# Designing a nanobody against a glutaredoxin domain

The surface this nanobody covers is a short helix, the loop that follows it and a nearby strand, with hydrophobic and charged side chains lying close together. It belongs to a glutaredoxin domain-containing protein from Actinomycetota.

Target sequence: MSEVIFYGADWCSDCRRSKAQLNELGVKYELRDVEKEPEFAIQSELVAGRKNIPVILFEDGKFLVEPSNIQLADALRERGLIA

Starting nanobody: QVQLQESGGGLVQAGGSLRLSCAASERTFIINTAGWFRQGPGKEREFAAAISASGDRTYYADSVKGRFTISRDNDKNTVYLQMNSLKPDDTAVYYCAAAVFDTSLGDTPDGYSFYWGQGTQVTVSS

Folding the sequences together gives this model.
């Protein structure tokens, strides 16, 4: 299982913002594009309980939905994925 | 610590039926959105079915549509997969996966997590 799974779509501005943050921080993640694969849209809703994206799922089962940059950074730091 | 526990797997003849159940280990853990995934021999894990928290939306993989029915009993905090007209190709380990809400933490982001069960083997003989 990847340490970070990212459910999102290119049209979604929050998805682009959070992907850019992960890339800038050098955090590896598995991208699951919900438009290219309908099953990923179902998985995203299964994880988050709602259709909003992005959904960012960590190995410990915790997840974020449409997080701010501060929220994402805090979650990454808490898990030792950034300093 | 949350565990999702599958039951109901086993050996069945082709054309037969099985009903899988999925329940949480602790009564403070409420199953929200839930689904079933399966992994056949030499194959990647694949989606089979999913159900919304209220049960008003269900989703099925094309390979099981019309033969499998996902349902839930929220009074029992349990999710089911009714599998009819089973074929040898349905042989797989079946995993429950669900968003789980921990009522001891209240309705906060920290109270929600996504978990997998340990899996239950389903074997369909010809």

All structures and shifts in binding described here are computed from modelled interfaces, and none is measured. Each step makes one or two changes to the baseline, the best design so far. Changes are always in the nanobody, whose residues are numbered sequentially rather than by an antibody scheme.

## Phe114Asp

True or false: the Phe114Asp variant is predicted to outperform the starting design. False, it is predicted to bind far more weakly.

Phe114, in the nanobody's CDR3 loop, rests against target Leu46, Val47 and Leu57, and its backbone hydrogen-bonds to that of target Gly61. With aspartate, the model finds no reliable placement for the nanobody. A charged carboxylate probably gives up water on this oily patch and gains little in return.

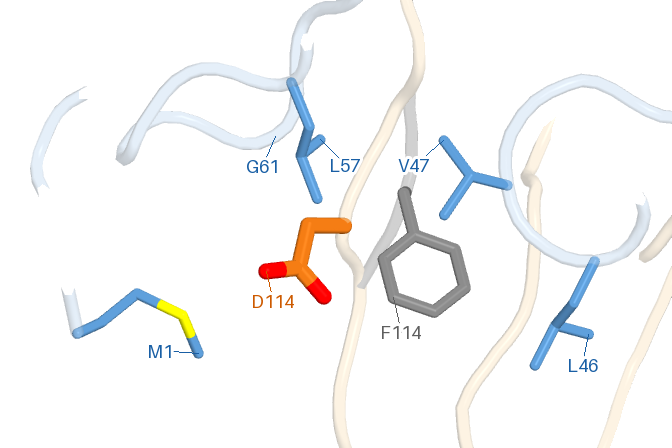
Phe114Asp is overlaid on the baseline pose near target Leu46, Val47, Leu57 and Gly61, with the old side chain gray, the new one orange and target residues blue. Dashes in these pictures mark polar contacts in a single prediction; only those that persist from model to model count as bonds in the text.

## Thr33Ser and Phe114Tyr

Is it true that Thr33Ser with Phe114Tyr would leave predicted binding unaffected? No, it rises.

In CDR1, Ser33 keeps threonine's hydrogen bond to the backbone of target Leu46 and still touches that residue, but loses contact with target Gly49. Tyr114 makes the same contacts as phenylalanine. These contacts do not explain the gain, and neither change can be credited alone. Both enter the baseline.

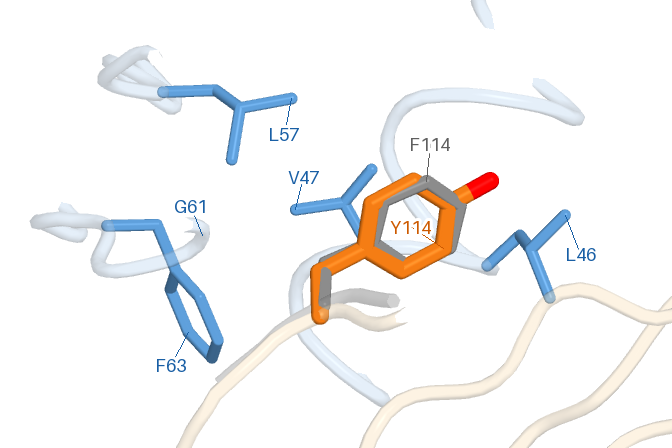
Phe114Tyr is shown with target Leu46, Val47, Leu57, Gly61 and Phe63.

## Gly35Arg and Tyr112Asp

Imagine the baseline with Gly35Arg and Tyr112Asp. How would its predicted affinity compare? It is far lower.

Gly35 in CDR1 only grazes target Leu46, while Tyr112 in CDR3 lies against target Phe63 and makes a backbone hydrogen bond to target Lys62. The variant has no dependable pose. Arginine may crowd the helix, aspartate removes an aromatic contact, and either could be responsible.

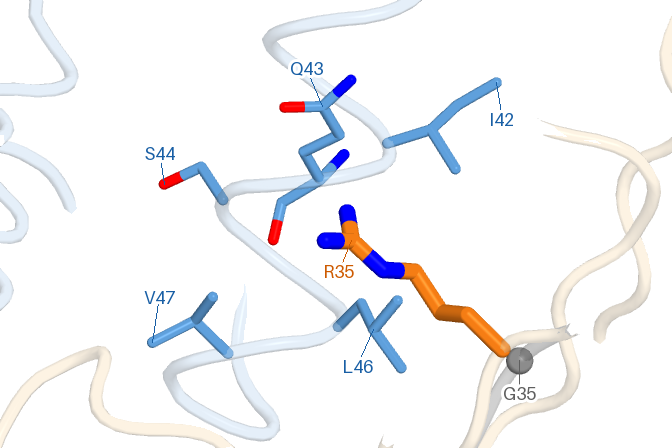
Gly35Arg is overlaid on the baseline pose near target Ile42, Gln43, Leu46 and Val47.

## Ser33Phe

Would Ser33Phe disrupt binding in the model? Yes, severely.

Ser33 holds its small hydroxyl to the backbone of target Leu46. With phenylalanine, the predicted complex becomes uncertain. The ring cannot supply that hydrogen bond and is probably too bulky and rigid for the spot.

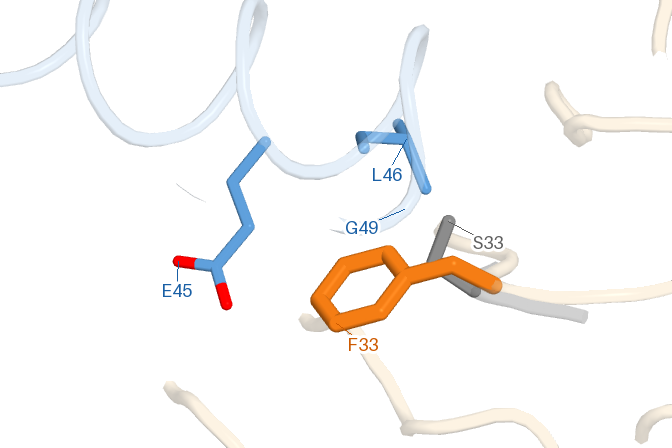
Ser33Phe is shown with target Glu45, Leu46 and Gly49.

## Ser113Arg and Tyr114Lys

For predicted binding, is Ser113Arg with Tyr114Lys an improvement or a regression? A large regression.

Ser113 in CDR3 hydrogen-bonds to target Lys62, and Tyr114 covers the hydrophobic patch. Once both are replaced, no convincing arrangement emerges. Arginine could repel the target's lysine, while Lys114 would bring a charge onto nonpolar ground.

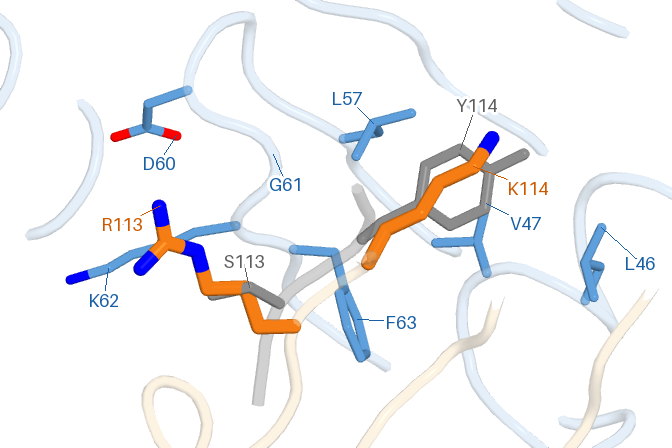
Ser113Arg and Tyr114Lys are shown with target Leu46, Val47, Leu57, Gly61 and Lys62.

## Ser33Asp

True or false: the Ser33Asp variant is expected to outperform the baseline. False, its predicted binding is much weaker.

The model cannot settle on a pose. Aspartate is fairly small, but when charged it cannot donate a hydrogen bond as serine can to the backbone of target Leu46. Its charge may also be unwelcome near target Glu45.

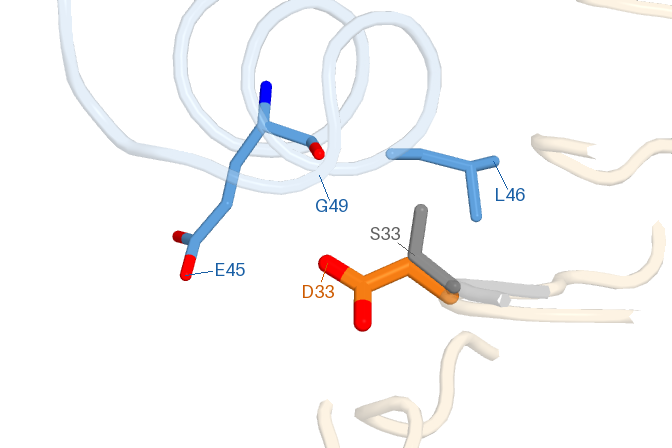
Ser33Asp is shown with target Glu45, Leu46 and Gly49.

## Ser33Val and Ser113His

Is it true that Ser33Val with Ser113His would leave modelled binding unaffected? No, it drops steeply.

The two serines hydrogen-bond to target Leu46 and Lys62, respectively, and their replacements yield no trustworthy complex. Valine resembles the original threonine in shape but lacks its hydroxyl, which hints that the hydrogen bond matters. The histidine may share the blame.

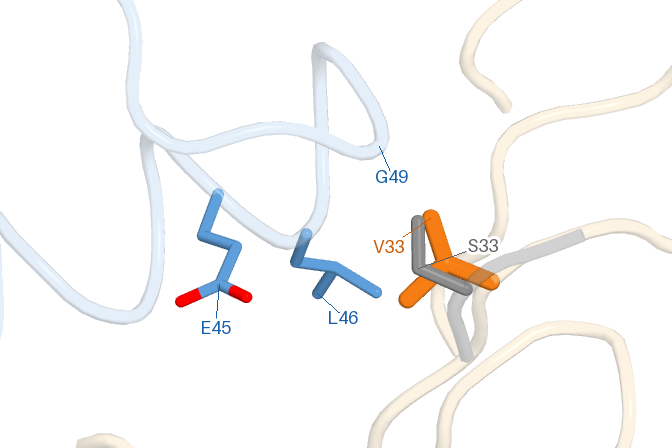
Ser33Val is shown with target Glu45, Leu46 and Gly49.

## Arg57Gly and Tyr114Phe

Imagine a variant that differs from the baseline only by Arg57Gly and Tyr114Phe. How would its computed affinity compare? It is lower.

Arg57 in CDR2 forms a salt bridge with target Glu45, though it also sits near the like charge of target Lys51. Glycine makes no lasting contact, and the nanobody's Tyr59 stops leaning on Glu45. Phe114 keeps tyrosine's contacts, so the CDR2 losses are the likelier cause, though this is not isolated.

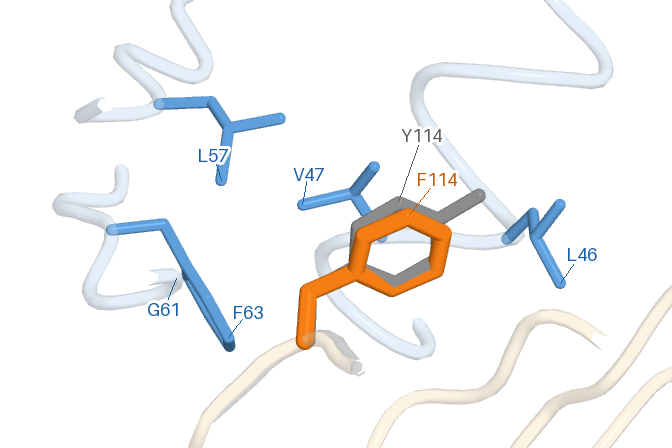
Tyr114Phe is shown with target Leu46, Val47, Leu57, Gly61 and Phe63.

## Ala99Gln

Would Ala99Gln disrupt predicted binding? No, it greatly enhances it.

Ala99 in CDR3 only brushes target Leu46 and Val47. Glutamine reaches further, hydrogen-bonding to the backbone of target Val47 and Ala48 and resting against target Phe63. The nanobody's framework residue Phe37 also gains contact with target Gln43. A helix end leaves backbone carbonyls exposed, and a neutral amide is well suited to satisfy them, which plausibly explains the gain. Gln99 joins the baseline.

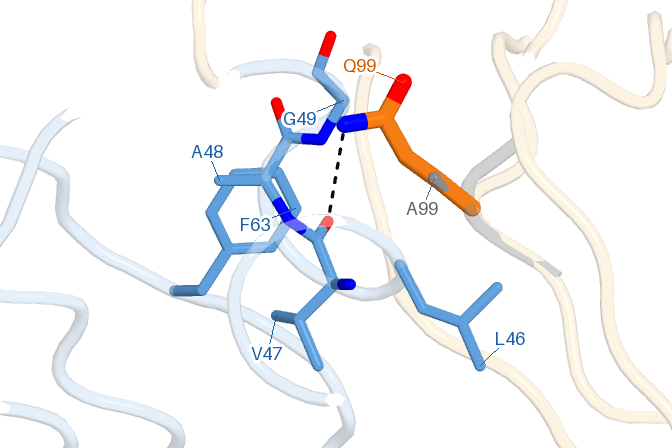
Ala99Gln is shown with target Leu46, Val47, Ala48, Gly49 and Phe63.

## Ser33Asp and Tyr114Phe

Is Ser33Asp with Tyr114Phe a predicted improvement or a regression in binding? A large regression.

Asp33 touches target Leu46 but lacks serine's hydrogen bond, while Phe114 keeps the ring's contacts. The nanobody's Tyr59 loses its hold on target Ile42 and Glu45. New contacts, from nanobody Phe47 to target Glu39 and from nanobody Ser113 to target Gly61, do not compensate. Aspartate is the main suspect, having fared badly alone.

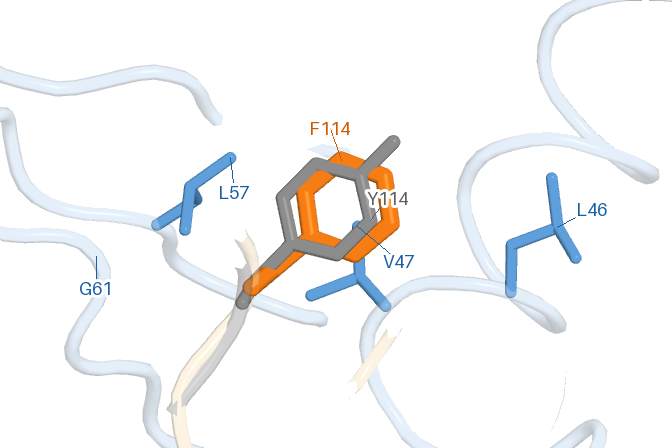
Tyr114Phe is shown with target Leu46, Val47, Leu57 and Gly61.

## Arg57Glu

True or false: the Arg57Glu variant would outperform the baseline in predicted binding. False, the two roughly tie.

Arginine pairs with target Glu45 and sits uneasily near target Lys51. Glutamate reverses this, pairing with Lys51 and facing the like charge of Glu45, while the nanobody's Tyr59 adds a hydrogen bond to Lys51. Either charge apparently finds one partner and one opponent. The baseline keeps Arg57.

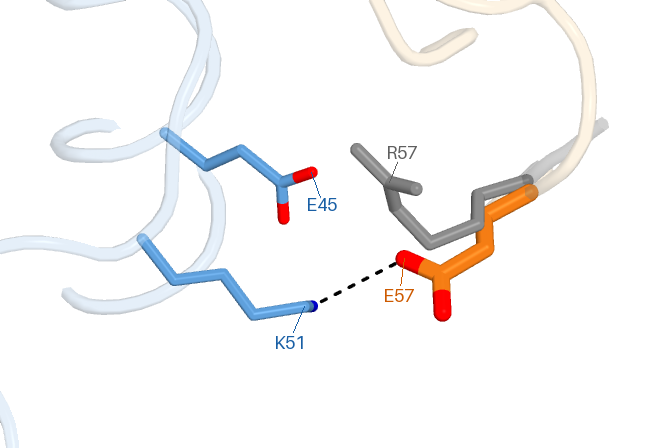
Arg57Glu is shown with target Glu45 and Lys51.

## Gly111Ala and Tyr114Phe

Is it true that Gly111Ala with Tyr114Phe would leave computed binding unaffected? No, it rises.

Gly111 in CDR3 hardly reaches target Lys62, and alanine has no stable contact with the target. Phe114 makes the same contacts as tyrosine, while the nanobody's Tyr112 loses its backbone hydrogen bond to Lys62. The contacts do not account for the gain. Alanine might stiffen the loop, but the two effects cannot be separated. Both changes are carried forward.

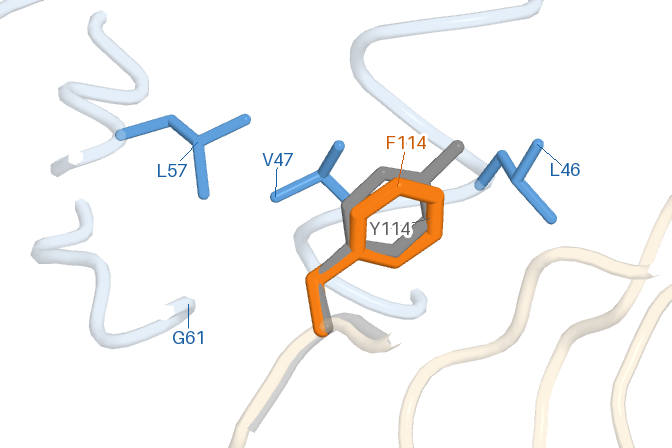
Tyr114Phe is shown with target Leu46, Val47, Leu57 and Gly61.

## Tyr59Leu and Ser113Leu

Imagine adding Tyr59Leu and Ser113Leu to the baseline. How would the expected affinity compare? It is lower.

In CDR2, Leu59 still touches target Ile42 but gives up tyrosine's packing and hydrogen bond with target Glu45. Leu113 trades a hydrogen bond to target Lys62 for contact with target Gly61. Nanobody Arg57 also loses its salt bridge, and Ser33 its packing on target Leu46. Gains elsewhere, including a salt bridge from nanobody Asp110 to Lys62, apparently fall short of these losses.

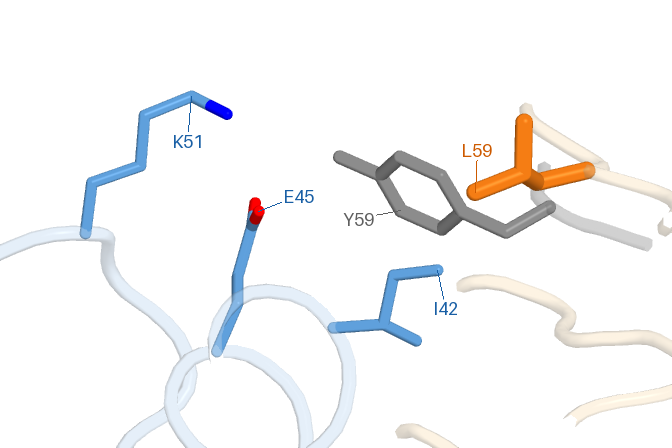
Tyr59Leu is shown with target Ile42, Glu45 and Lys51.

## Ser33Asn and Gly35Phe

Would Ser33Asn with Gly35Phe disrupt modelled binding? Yes, badly.

Both CDR1 positions face target Leu46, serine with a hydrogen bond and glycine with a glancing touch. The variant cannot be placed with confidence. Asparagine can still donate a hydrogen bond, so crowding by the new ring is a reasonable guess, though neither change is tested alone.

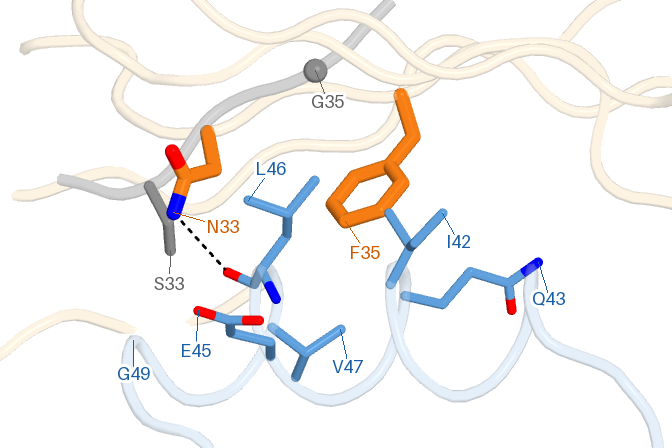
Ser33Asn and Gly35Phe are shown with target Ile42, Gln43, Glu45, Leu46 and Val47.

## Arg57Gln and Phe114Trp

In predicted binding, is Arg57Gln with Phe114Trp an improvement or a regression? A large regression.

Gln57 loses the salt bridge to target Glu45 and finds no steady partner. Trp114 keeps target Leu46, Val47 and the backbone bond to Gly61, but no longer touches target Leu57. The larger ring may fit the patch less well, and both losses could contribute.

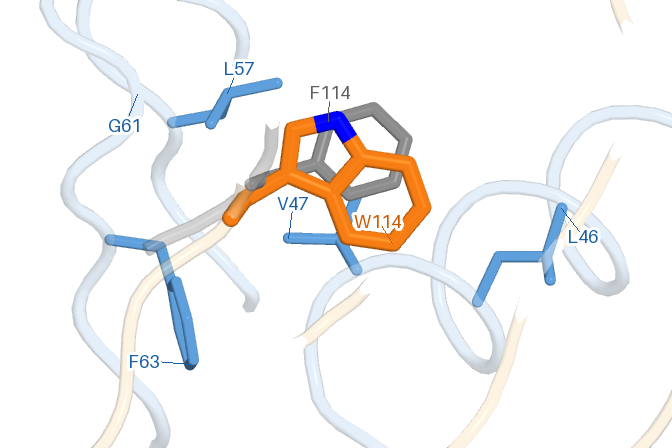
Phe114Trp is shown with target Leu46, Val47, Leu57, Gly61 and Phe63.

## Tyr59Leu and Phe114Ser

True or false: Tyr59Leu with Phe114Ser is predicted to outperform the baseline. False, it is predicted to bind far less well.

The pair removes the ring lying on target Ile42 and Glu45 and the ring covering target Leu46, Val47 and Leu57. No reliable pose remains. Leucine cannot replace tyrosine's hydrogen bond, and serine is probably too small and polar for the patch.

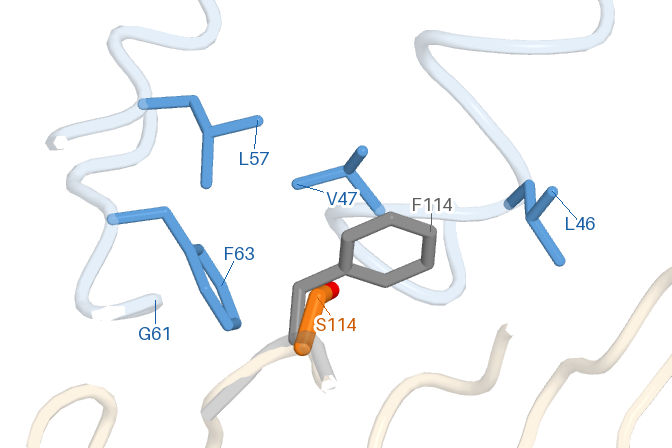
Phe114Ser is overlaid on the baseline pose near target Leu46, Val47, Leu57 and Gly61.

## Ser33Gln and Tyr112Phe

Is it true that Ser33Gln with Tyr112Phe would leave predicted binding unaffected? No, it drops.

Gln33 keeps both the hydrogen bond and the packing with target Leu46, and Phe112 still lies on target Phe63. The losses appear at the nanobody's Tyr59, which releases target Ile42 and its hydrogen bond to target Glu45. The longer glutamine may nudge the nanobody aside, though the cause is not isolated.

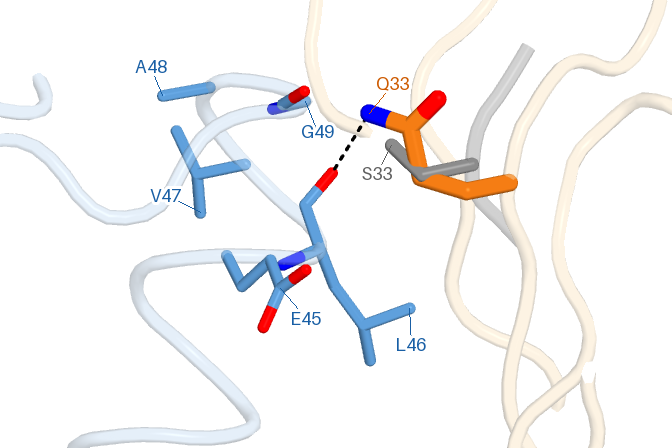
Ser33Gln is shown with target Glu45, Leu46, Val47, Ala48 and Gly49.

## Arg57Tyr and Ala97Tyr

Imagine the baseline altered only by Arg57Tyr and Ala97Tyr. How would its modelled affinity compare? It is much lower.

Arg57 pairs with target Glu45, and Ala97, at the base of CDR3, just skims target Leu46. With both tyrosines, the pose is unresolved. Tyr57 cannot form a salt bridge, and Tyr97 may be too large for its place.

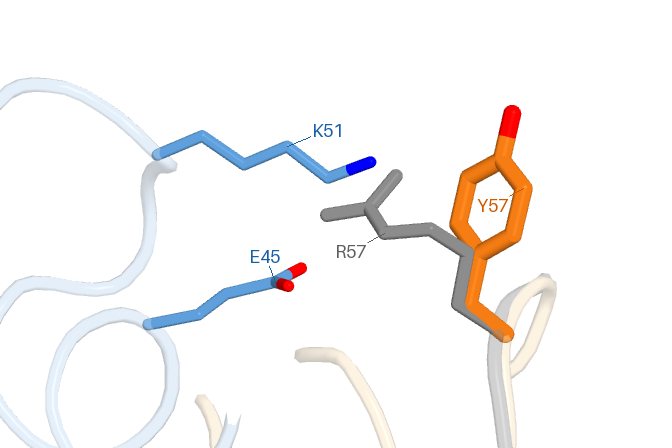
Arg57Tyr is overlaid on the baseline pose near target Glu45 and Lys51.

## Ser113Phe and Phe114Ser

Would Ser113Phe with Phe114Ser disrupt computed binding? Yes, severely.

Phe113 lies against target Gly61 and Lys62 but loses serine's hydrogen bond. Ser114 keeps the backbone bond to Gly61, touches target Val47 and hydrogen-bonds to its backbone, yet abandons target Leu46 and Leu57. The nanobody's Tyr59 also stops packing against target Glu45. Moving the ring along by one position apparently cannot replace its cover of the hydrophobic patch.

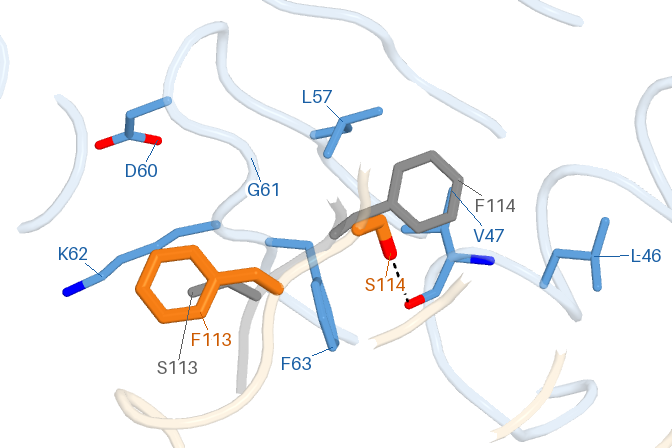
Ser113Phe and Phe114Ser are shown with target Leu46, Val47, Leu57, Gly61 and Lys62.

## What this target wants from a binder

The best design carries Thr33Ser, Ala99Gln and Gly111Ala, with position 114 back at phenylalanine. It is predicted to bind far better than the start, and its modelled interface is confident.

Final nanobody: QVQLQESGGGLVQAGGSLRLSCAASERTFIINSAGWFRQGPGKEREFAAAISASGDRTYYADSVKGRFTISRDNDKNTVYLQMNSLKPDDTAVYYCAAQVFDTSLGDTPDAYSFYWGQGTQVTVSS

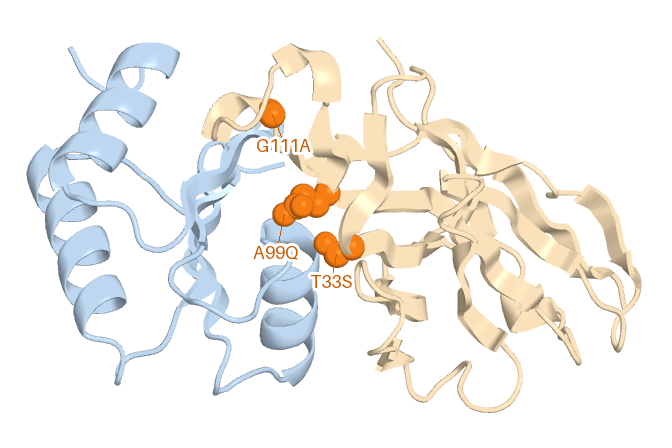
The whole final complex is shown with the target pale blue, the nanobody pale orange and the side chains that differ from the start as orange spheres.

The predictions favor phenylalanine or tyrosine at nanobody position 114, covering target Leu46, Val47 and Leu57. They also favor neutral hydrogen-bond donors facing the backbone at the helix end: a small hydroxyl at position 33, and glutamine at 99, the only change that improves the design on its own.

Around this core, the favored design keeps Tyr59 on target Ile42 and Glu45, Tyr112 on target Phe63, and Ser113 bonded to target Lys62, although these are only varied in pairs. The nanobody's framework rings Phe37 and Phe47 lie along the helix. Position 57 accepts either charge, pairing with target Glu45 or Lys51.

The predictions argue most clearly against aspartate at 33 or 114 and phenylalanine at 33. Less certainly, since the evidence comes from paired changes, they disfavor serine, lysine or tryptophan at 114, an uncharged residue at 57, and bulky side chains at 35 and 97, close to target Leu46.